We're looking at the CRISPR-associated endoribonuclease Cas2, from bacteria, and a small helical binder for it.

Target, Cas2: MTQLQCSKRIFVYDEFIAEERRKYLVVVIYDIVDNRRRAAFAKYLKGFGVRVQKSAFECILPSSKYEKLIKGIPKLIGKEDQIRVYKLTSNADIRAWGTVDLVEEEEVVIL

Starting binder: SYSLREKEGYINEFMNIAISEVRAGMPKSQVDDLLAVYKHVLRGVRELQRVVERARRIIARLDSPEDIVRELQRAHRELLRIVRRLIRAQ

The two are predicted to dock like this:
């Protein structure tokens, strides 16, 4: 099993919204080199949302399903693959795997 | 479909994310994938979708990250102008 590190950043945008059972817009974009792995990854994502582009999905998920989505990614990808997952609405959570660079930013709460 | 208020919030979040990713070296093909999701988020409002589609076509011909950021910023301003006008008209 290939051990891939998850890079994580949190962006705080103009609004703060506290919500216990809120659903979030979750965007997944990816570049998976192997055809079989790419097909399996797309099949996995279809359980969470809809394909918008050949390598991009839109999902509407509560936090628990978002965490389930994230946990299932490492076993489906190889070290040459690039995956980005964005959880949007005020407290953006960006997760990335593979050889991707994320801009280092401090966490900021904006009211 | 998302409400106009929700679309306004997503317009800000998507553009900030897209600009950050371009500055971090995201390949243009992935920038385009991100914008395709963005266009889909704006579904139901043809005027908003047209702005995103125009930006996608312009960016396809751009090579420098600075020029791509400049186009994203232009599109961001236009999207905000349109969505806010539509909200006021409700």

Every structure and every outcome here is computed, not measured, so any predicted effect on binding may turn out to be wrong.

Our first round puts aspartic acid in place of Glu13 on the binder's first helix, and phenylalanine in place of Leu34 on its second. When the two are introduced, the modelled complex with the target is much weaker, so the starting design stays the current lead. Glu13 rests against the target's Tyr13, Leu88 and Thr89 and hydrogen-bonds to the backbone of Thr89 and Ser90. Aspartic acid keeps the charge but loses Tyr13 and the Ser90 bond, perhaps because it is shorter. Phe34 still covers the target's Tyr86 and adds Ile29, so extra contact there doesn't rescue the pair.

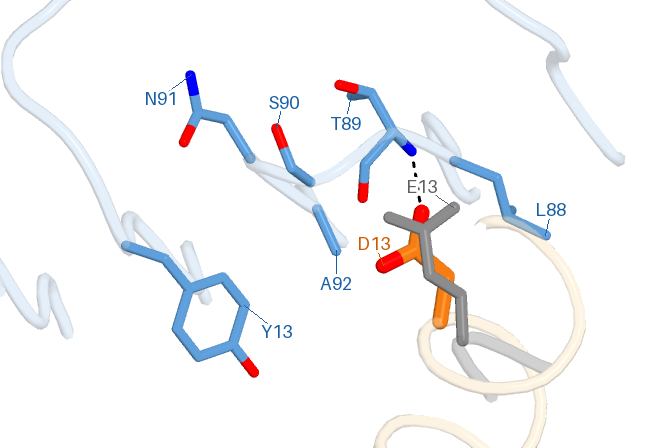
The binder with aspartic acid (orange) in place of Glu13 (gray), beside the target's Tyr13, Leu88, Thr89 and Ser90 (blue). Here and below, any dashes link polar atoms that lie close in one sampled model; the text follows the consensus of the predictions, so the two can differ.

Next come phenylalanine in place of Tyr2, in the loop before helix one, and asparagine in place of Asp33 on helix two. The target bound by this double variant is predicted to associate more readily than the current lead, a plain gain, and both swaps are carried forward. Phe2 gives up a hydrogen bond to the target's Glu58 but stays against Ile60. Asn33 keeps the bond to the target's Gln53 that Asp33 had, and now also lies against Ile29 and Ala56. One likely reason is that an uncharged side chain sits more comfortably beside those nonpolar residues. The swaps arrive together, so we can't divide the credit.

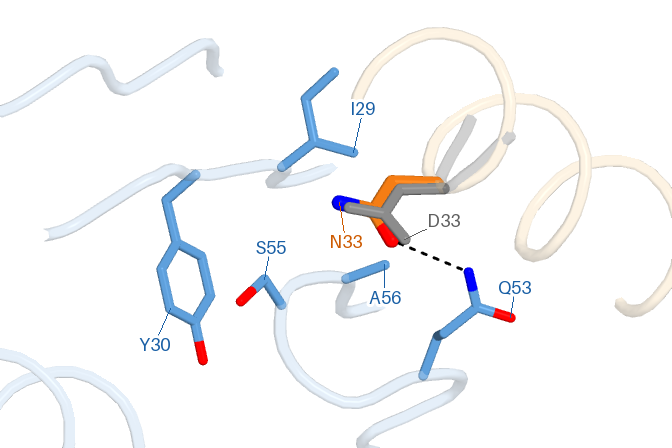
The binder with asparagine (orange) in place of Asp33 (gray), near the target's Ile29, Gln53 and Ala56 (blue).

Now we go back to two familiar helix positions, with tyrosine in place of Glu13 and glutamine in place of Leu34. The variant's affinity for the target is estimated to be far lower than that of the current lead, and neither swap is kept. In the lead, Glu13 touches the target's Leu88 and Thr89 and bonds to Thr89's backbone, while Leu34 covers Ile29 and Tyr86. The model can't place the variant reliably, so its new contacts are unknown. Perhaps polar glutamine is a poor replacement for leucine on that greasy patch.

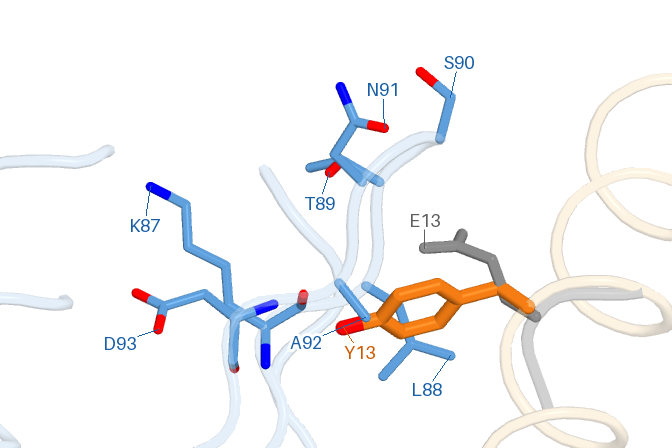
The variant with tyrosine (orange) in place of Glu13 (gray), laid onto the earlier design's pose, by the target's Leu88 and Thr89 (blue).

This round stays on helix one: arginine in place of Glu13, and proline in place of Glu21. Given these two, the model would expect binding that is greatly diminished, and the lead stands. Glu21 forms a salt bridge with the target's Arg84 and a hydrogen bond with Tyr86; Glu13 has its contacts at Leu88 and Thr89. No trustworthy pose comes back for the variant. Still, proline can't form that salt bridge and tends to disrupt a helix, which probably hurts. How much the arginine adds, we can't say.

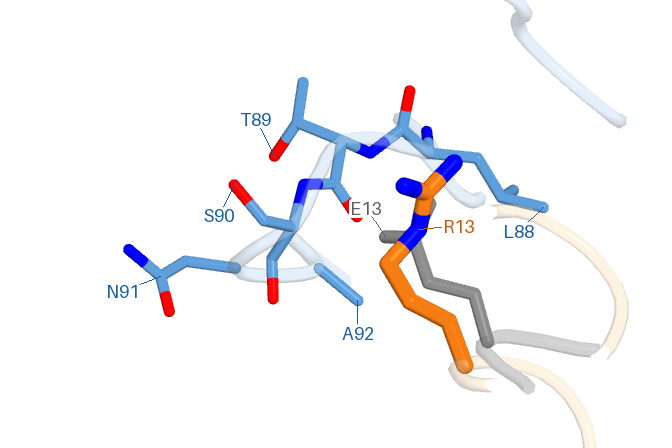
The variant with arginine (orange) in place of Glu13 (gray), laid onto the earlier design's pose, by the target's Leu88 and Thr89 (blue).

Next, still on helix one, are tyrosine in place of Phe14 and leucine in place of Arg23. Swap in both and the binder ends up, by prediction, a much weaker binder, so we set them aside. Phe14 is buried against the target's Leu25, Val27 and Leu88, all nonpolar. Arg23 does little, just grazing Leu111. The variant's own pose is too uncertain to read, but tyrosine's added hydroxyl may be unwelcome in such greasy surroundings.

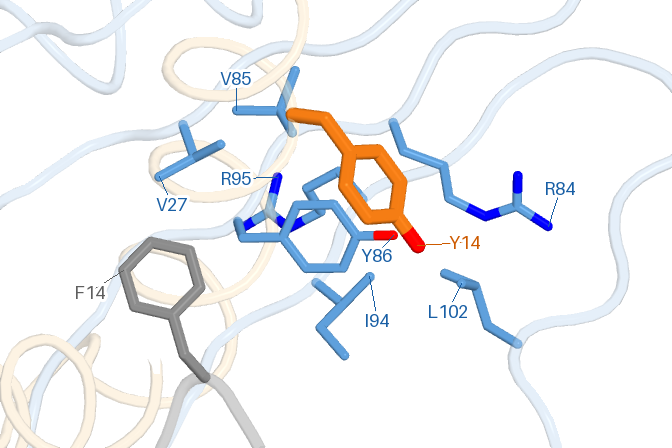
The variant with tyrosine (orange) in place of Phe14 (gray), laid onto the earlier design's pose, with the target's Val27 and Tyr86 among the residues drawn (blue).

Here we have aspartic acid in place of Asn16 on helix one, and serine in place of Val45 in the loop after helix two. Our model suggests that this pair hinders recognition of the target, plainly though not drastically, and the lead is unchanged. Asn16 only brushes the target's Leu111, and Asp16 holds nothing steadily. Residue 45 has no lasting target contact as valine or as serine. That's thin evidence, and the contacts don't really explain the loss.

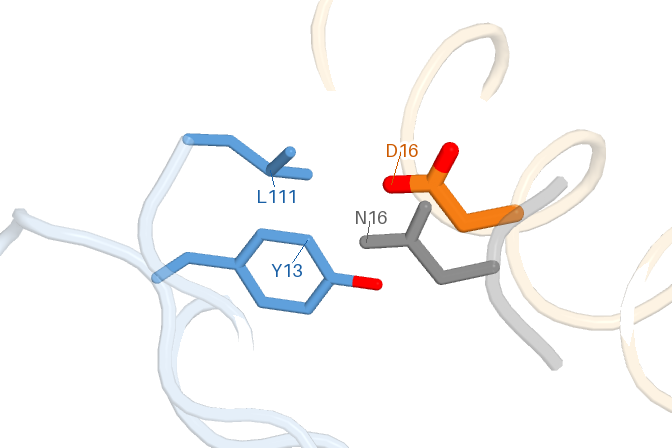
The binder with aspartic acid (orange) in place of Asn16 (gray), near the target's Tyr13 and Leu111 (blue).

Now serine goes in place of Ala24, late in helix one, and leucine in place of Tyr38 on helix two. When they are introduced, the complex with the target is predicted to be tighter, a plain improvement, and both swaps join the current lead. The contacts don't tell us why. Ser24 makes only a glancing approach to the target's Val103 and Glu106, and residue 38 has no steady contact before or after. A few contacts elsewhere even disappear, including that of the binder's Ile17 with the target's Leu88.

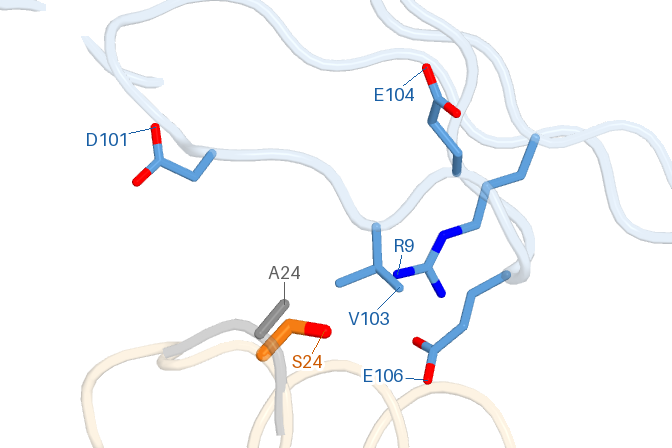
The binder with serine (orange) in place of Ala24 (gray), near the target's Val103 and Glu106 (blue).

We move along helix two, with alanine in place of Val37 and histidine in place of Val41. The target bound by this variant is expected to associate far less readily than the current lead, so neither swap goes forward. Val37 lies against the target's Val27 and Val52, and alanine keeps only Val27, likely because it is smaller. His41 settles on Leu25, where Val41 had just a light touch. Nearby, the binder's His40 loses its hydrogen bond to the target's Glu58. Any of this could matter.

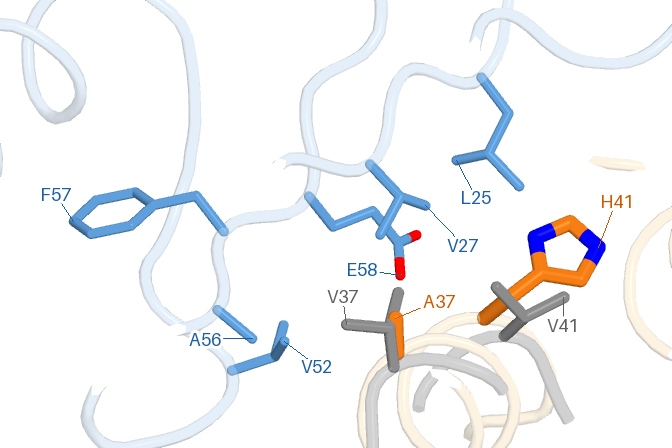
The binder with alanine in place of Val37 and histidine in place of Val41 (new orange, old gray), near the target's Leu25, Val27, Val52 and Glu58 (blue).

The next pair is glutamic acid in place of Phe14 on helix one and leucine in place of Val37 on helix two. The variant's affinity for the target is estimated to be far lower than that of the current lead, which therefore remains. Phe14 sits among the target's Leu25, Val27 and Leu88, and Val37 sits on Val27 and Val52. We get no dependable pose for the variant. A negative charge in place of a greasy ring is a plausible culprit, though leucine's share is unknown.

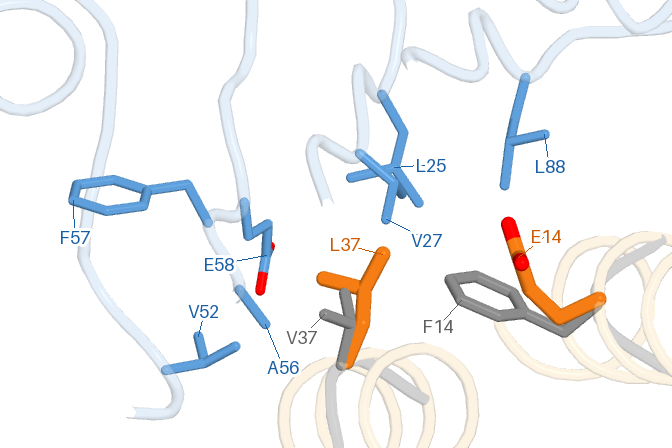
The variant with leucine in place of Val37 and glutamic acid in place of Phe14 (new orange, old gray), laid onto the earlier design's pose, by the target's Leu25, Val27, Val52 and Leu88 (blue).

Two neighbors on helix two change now: valine in place of Ala36, and isoleucine in place of Val37. Given these, the model would expect binding that is greatly diminished, and we keep the lead. Val36 still rests on the target's Gln53, and Ile37 keeps Val27 and Val52 while adding Ala56. Yet the binder's Asp32 and Arg56 lose their hydrogen bonds to Gln53, and its Arg43 loses a salt bridge with the target's Glu58. Perhaps the added bulk disturbs those polar partners.

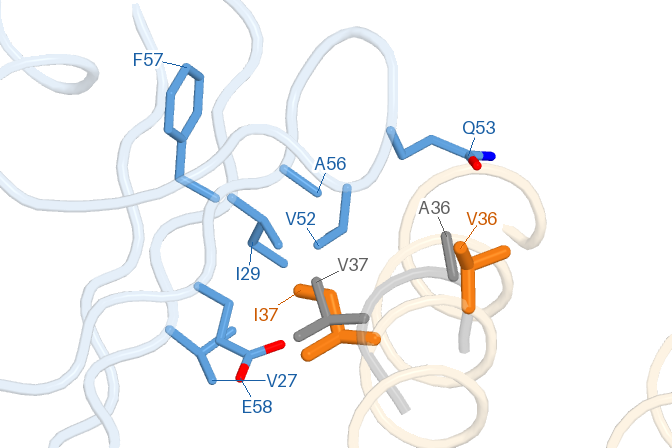
The binder with isoleucine in place of Val37 and valine in place of Ala36 (new orange, old gray), near the target's Val27, Val52, Gln53 and Ala56 (blue).

In this round, threonine goes in place of Ser20 on helix one and in place of His40 on helix two. Swap in both and the binder is predicted to end up a weaker one, by a plain margin, so the lead holds. Residue 20 has no steady target contact either way. His40 lies on the target's Val52 and hydrogen-bonds to Glu58; Thr40 keeps the first and loses the second. That lost polar contact is a reasonable suspect.

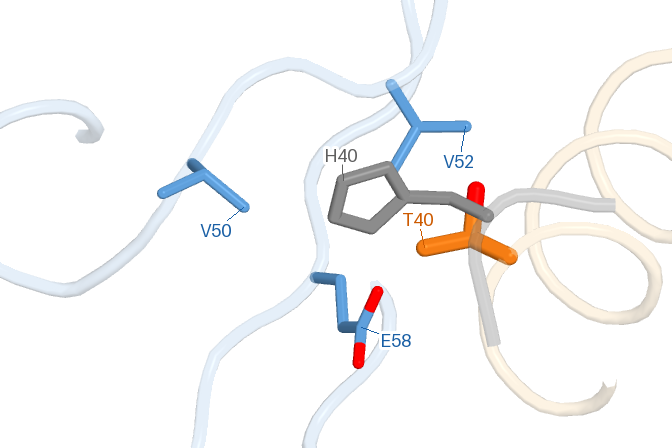
The binder with threonine (orange) in place of His40 (gray), near the target's Val50, Val52 and Glu58 (blue).

Turning to the loops, we have arginine in place of Met26 and glutamic acid in place of Asp63. Our model suggests that this pair severely hinders recognition of the target, and neither is adopted. Met26 lies against the target's Arg84. Arg26 does too, but now two positive charges sit close together, which probably costs binding. The binder's Gln30 also loses its contacts with the target's Ile29 and Tyr30. Residue 63 makes no steady contact in either form.

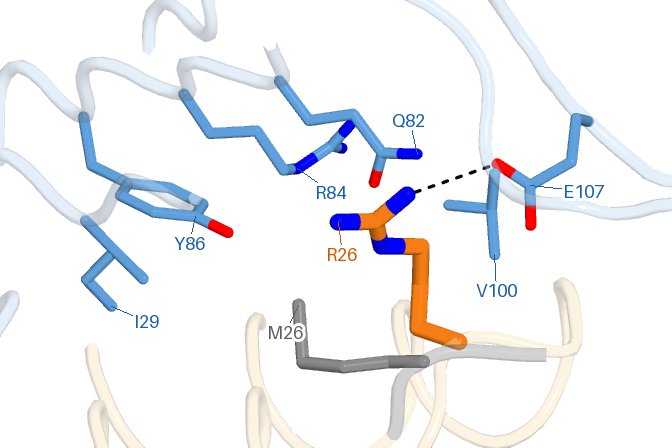
The binder with arginine (orange) in place of Met26 (gray), near the target's Ile29, Arg84 and Tyr86 (blue).

Back on helix two, asparagine stands in place of Ala36 and glutamic acid in place of His40. When these are introduced, the complex with the target is predicted to be much weaker, and the lead is untouched. Asn36 actually gains a hydrogen bond to the target's Gln53. Glu40 keeps Val52 but loses the bond to Glu58, and two negative charges near each other would likely repel. The binder's Arg43 also drops its salt bridge with that same Glu58.

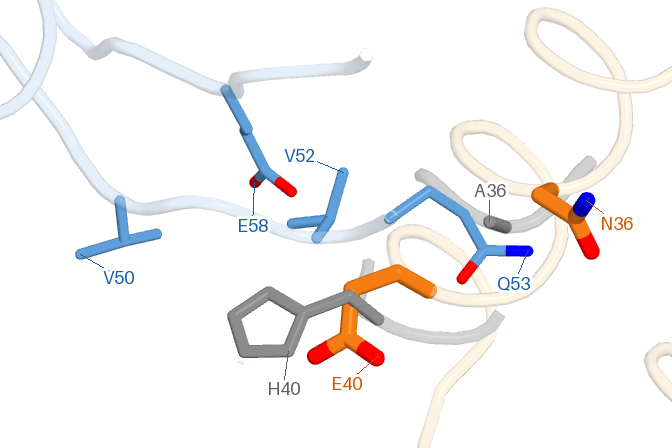
The binder with glutamic acid in place of His40 and asparagine in place of Ala36 (new orange, old gray), near the target's Val52, Gln53 and Glu58 (blue).

This round brings tyrosine back in place of Phe2, alongside glutamine in place of Arg56 on helix three. The target bound by this variant is expected to associate less readily than the current lead, a plain loss, so Phe2 and Arg56 stay. Tyr2 recovers its hydrogen bond to the target's Glu58 and still covers Ile60. Gln56, however, has no steady contact, where Arg56 bonds to the target's Gln53. That loss may outweigh the gain, but the pair doesn't separate them.

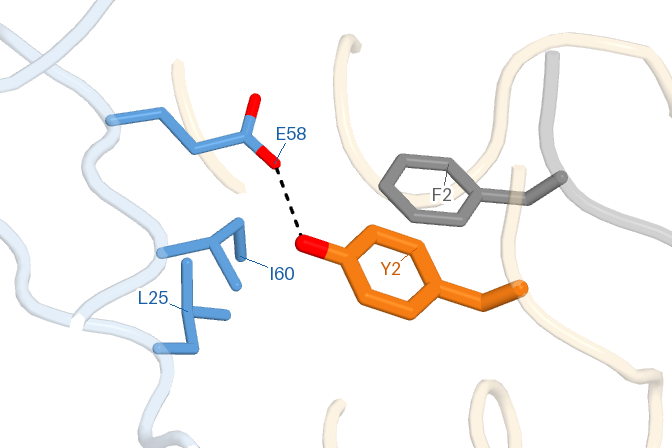
The binder with tyrosine (orange) in place of Phe2 (gray), near the target's Leu25, Glu58 and Ile60 (blue).

Now alanine goes in place of Glu21 on helix one, and arginine in place of Gln30 at the start of helix two. The variant's affinity for the target is estimated to be far lower than that of the current lead, so both are dropped. Glu21 pairs with the target's Arg84 and bonds to Tyr86; Gln30 lies on Ile29 and bonds to Tyr30's backbone. The variant's pose is unreliable, but alanine has no charge to offer Arg84, which likely hurts.

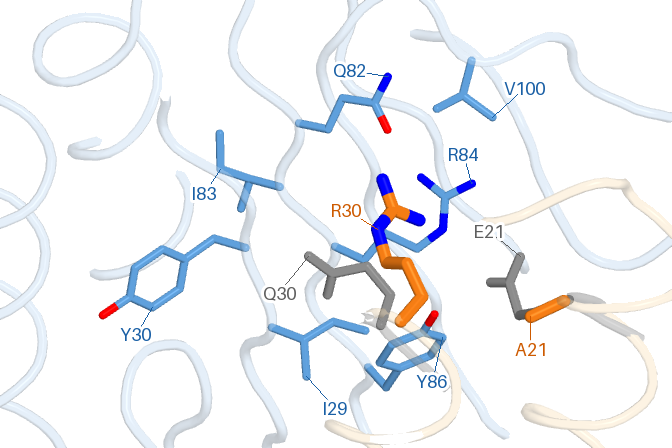
The variant with alanine in place of Glu21 and arginine in place of Gln30 (new orange, old gray), laid onto the earlier design's pose, by the target's Ile29, Tyr30, Arg84 and Tyr86 (blue).

Glu21 changes again, this time to glutamine, together with threonine in place of Ser24. Given these swaps, the model would expect binding that is plainly diminished, and the lead survives. Gln21 keeps the hydrogen bond to the target's Tyr86 but loses the salt bridge with Arg84, as we'd expect once the charge is gone. Thr24 loses even the faint touch Ser24 has with Val103 and Glu106.

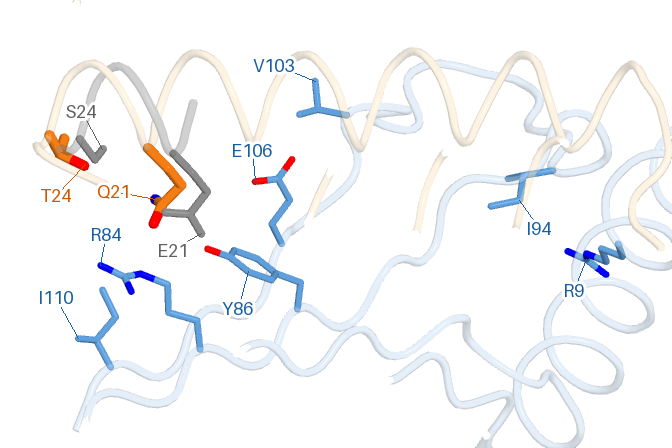
The binder with glutamine in place of Glu21 and threonine in place of Ser24 (new orange, old gray), near the target's Arg84, Tyr86, Val103 and Glu106 (blue).

Here histidine stands in place of Asn33 and proline in place of Val41, both on helix two. Swap in the pair and the binder ends up, by prediction, a far weaker one, so it isn't kept. Asn33 touches the target's Ile29 and Ala56 and bonds to Gln53, while Val41 only skims Leu25 and Glu58. The variant can't be posed with confidence. Proline within a helix is a likely problem, and histidine's part stays open.

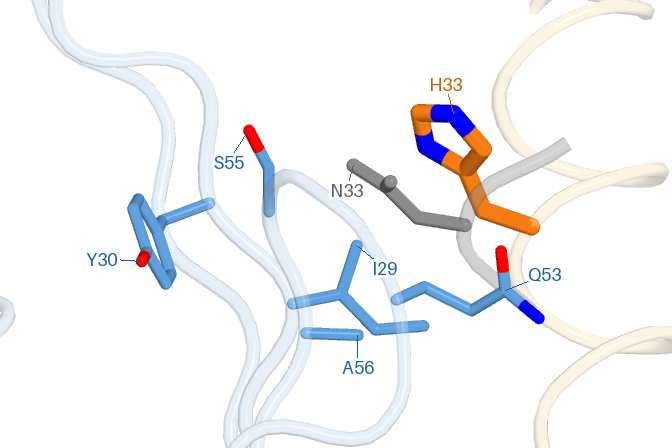
The binder with histidine (orange) in place of Asn33 (gray), near the target's Ile29, Gln53 and Ala56 (blue).

So the best design overall is the one carrying Phe2, Ser24, Asn33 and Leu38, and it is predicted to bind far better than the starting binder.

Final binder: SFSLREKEGYINEFMNIAISEVRSGMPKSQVDNLLAVLKHVLRGVRELQRVVERARRIIARLDSPEDIVRELQRAHRELLRIVRRLIRAQ

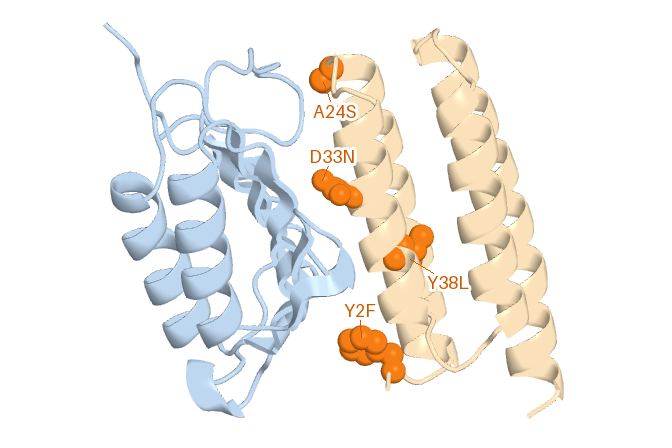
The whole final complex, with the target in pale blue, the binder in pale orange, and the side chains that differ from the start as orange spheres.

What does this target want from a binder, then? The predictions favor a greasy core with charged and polar contacts around it. On helix one, position 14 calls for a nonpolar aromatic, phenylalanine, against the target's Leu25, Val27 and Leu88. On helix two, position 37 favors valine: smaller alanine and larger leucine or isoleucine all appear in losing pairs. Leucine looks best at 34, and small alanine at 36, with the same caution about pairs.

Around that core, charge matters. Position 21 wants an acid to meet the target's Arg84, and position 26 is better without a positive charge. Glu13 outlasts aspartic acid, tyrosine and arginine. Near the target's Glu58, keep His40 and Arg43 and avoid adding an acid. Around Gln53, polar Asp32, Asn33 and Arg56 serve well.

Phe2 and Asn33 rise together, as do Ser24 and Leu38, so their separate worth is unsettled, and the second pair's benefit has no clear explanation in the contacts. Finally, the predictions give no support to proline inside either helix, though it too is only ever tried with a partner.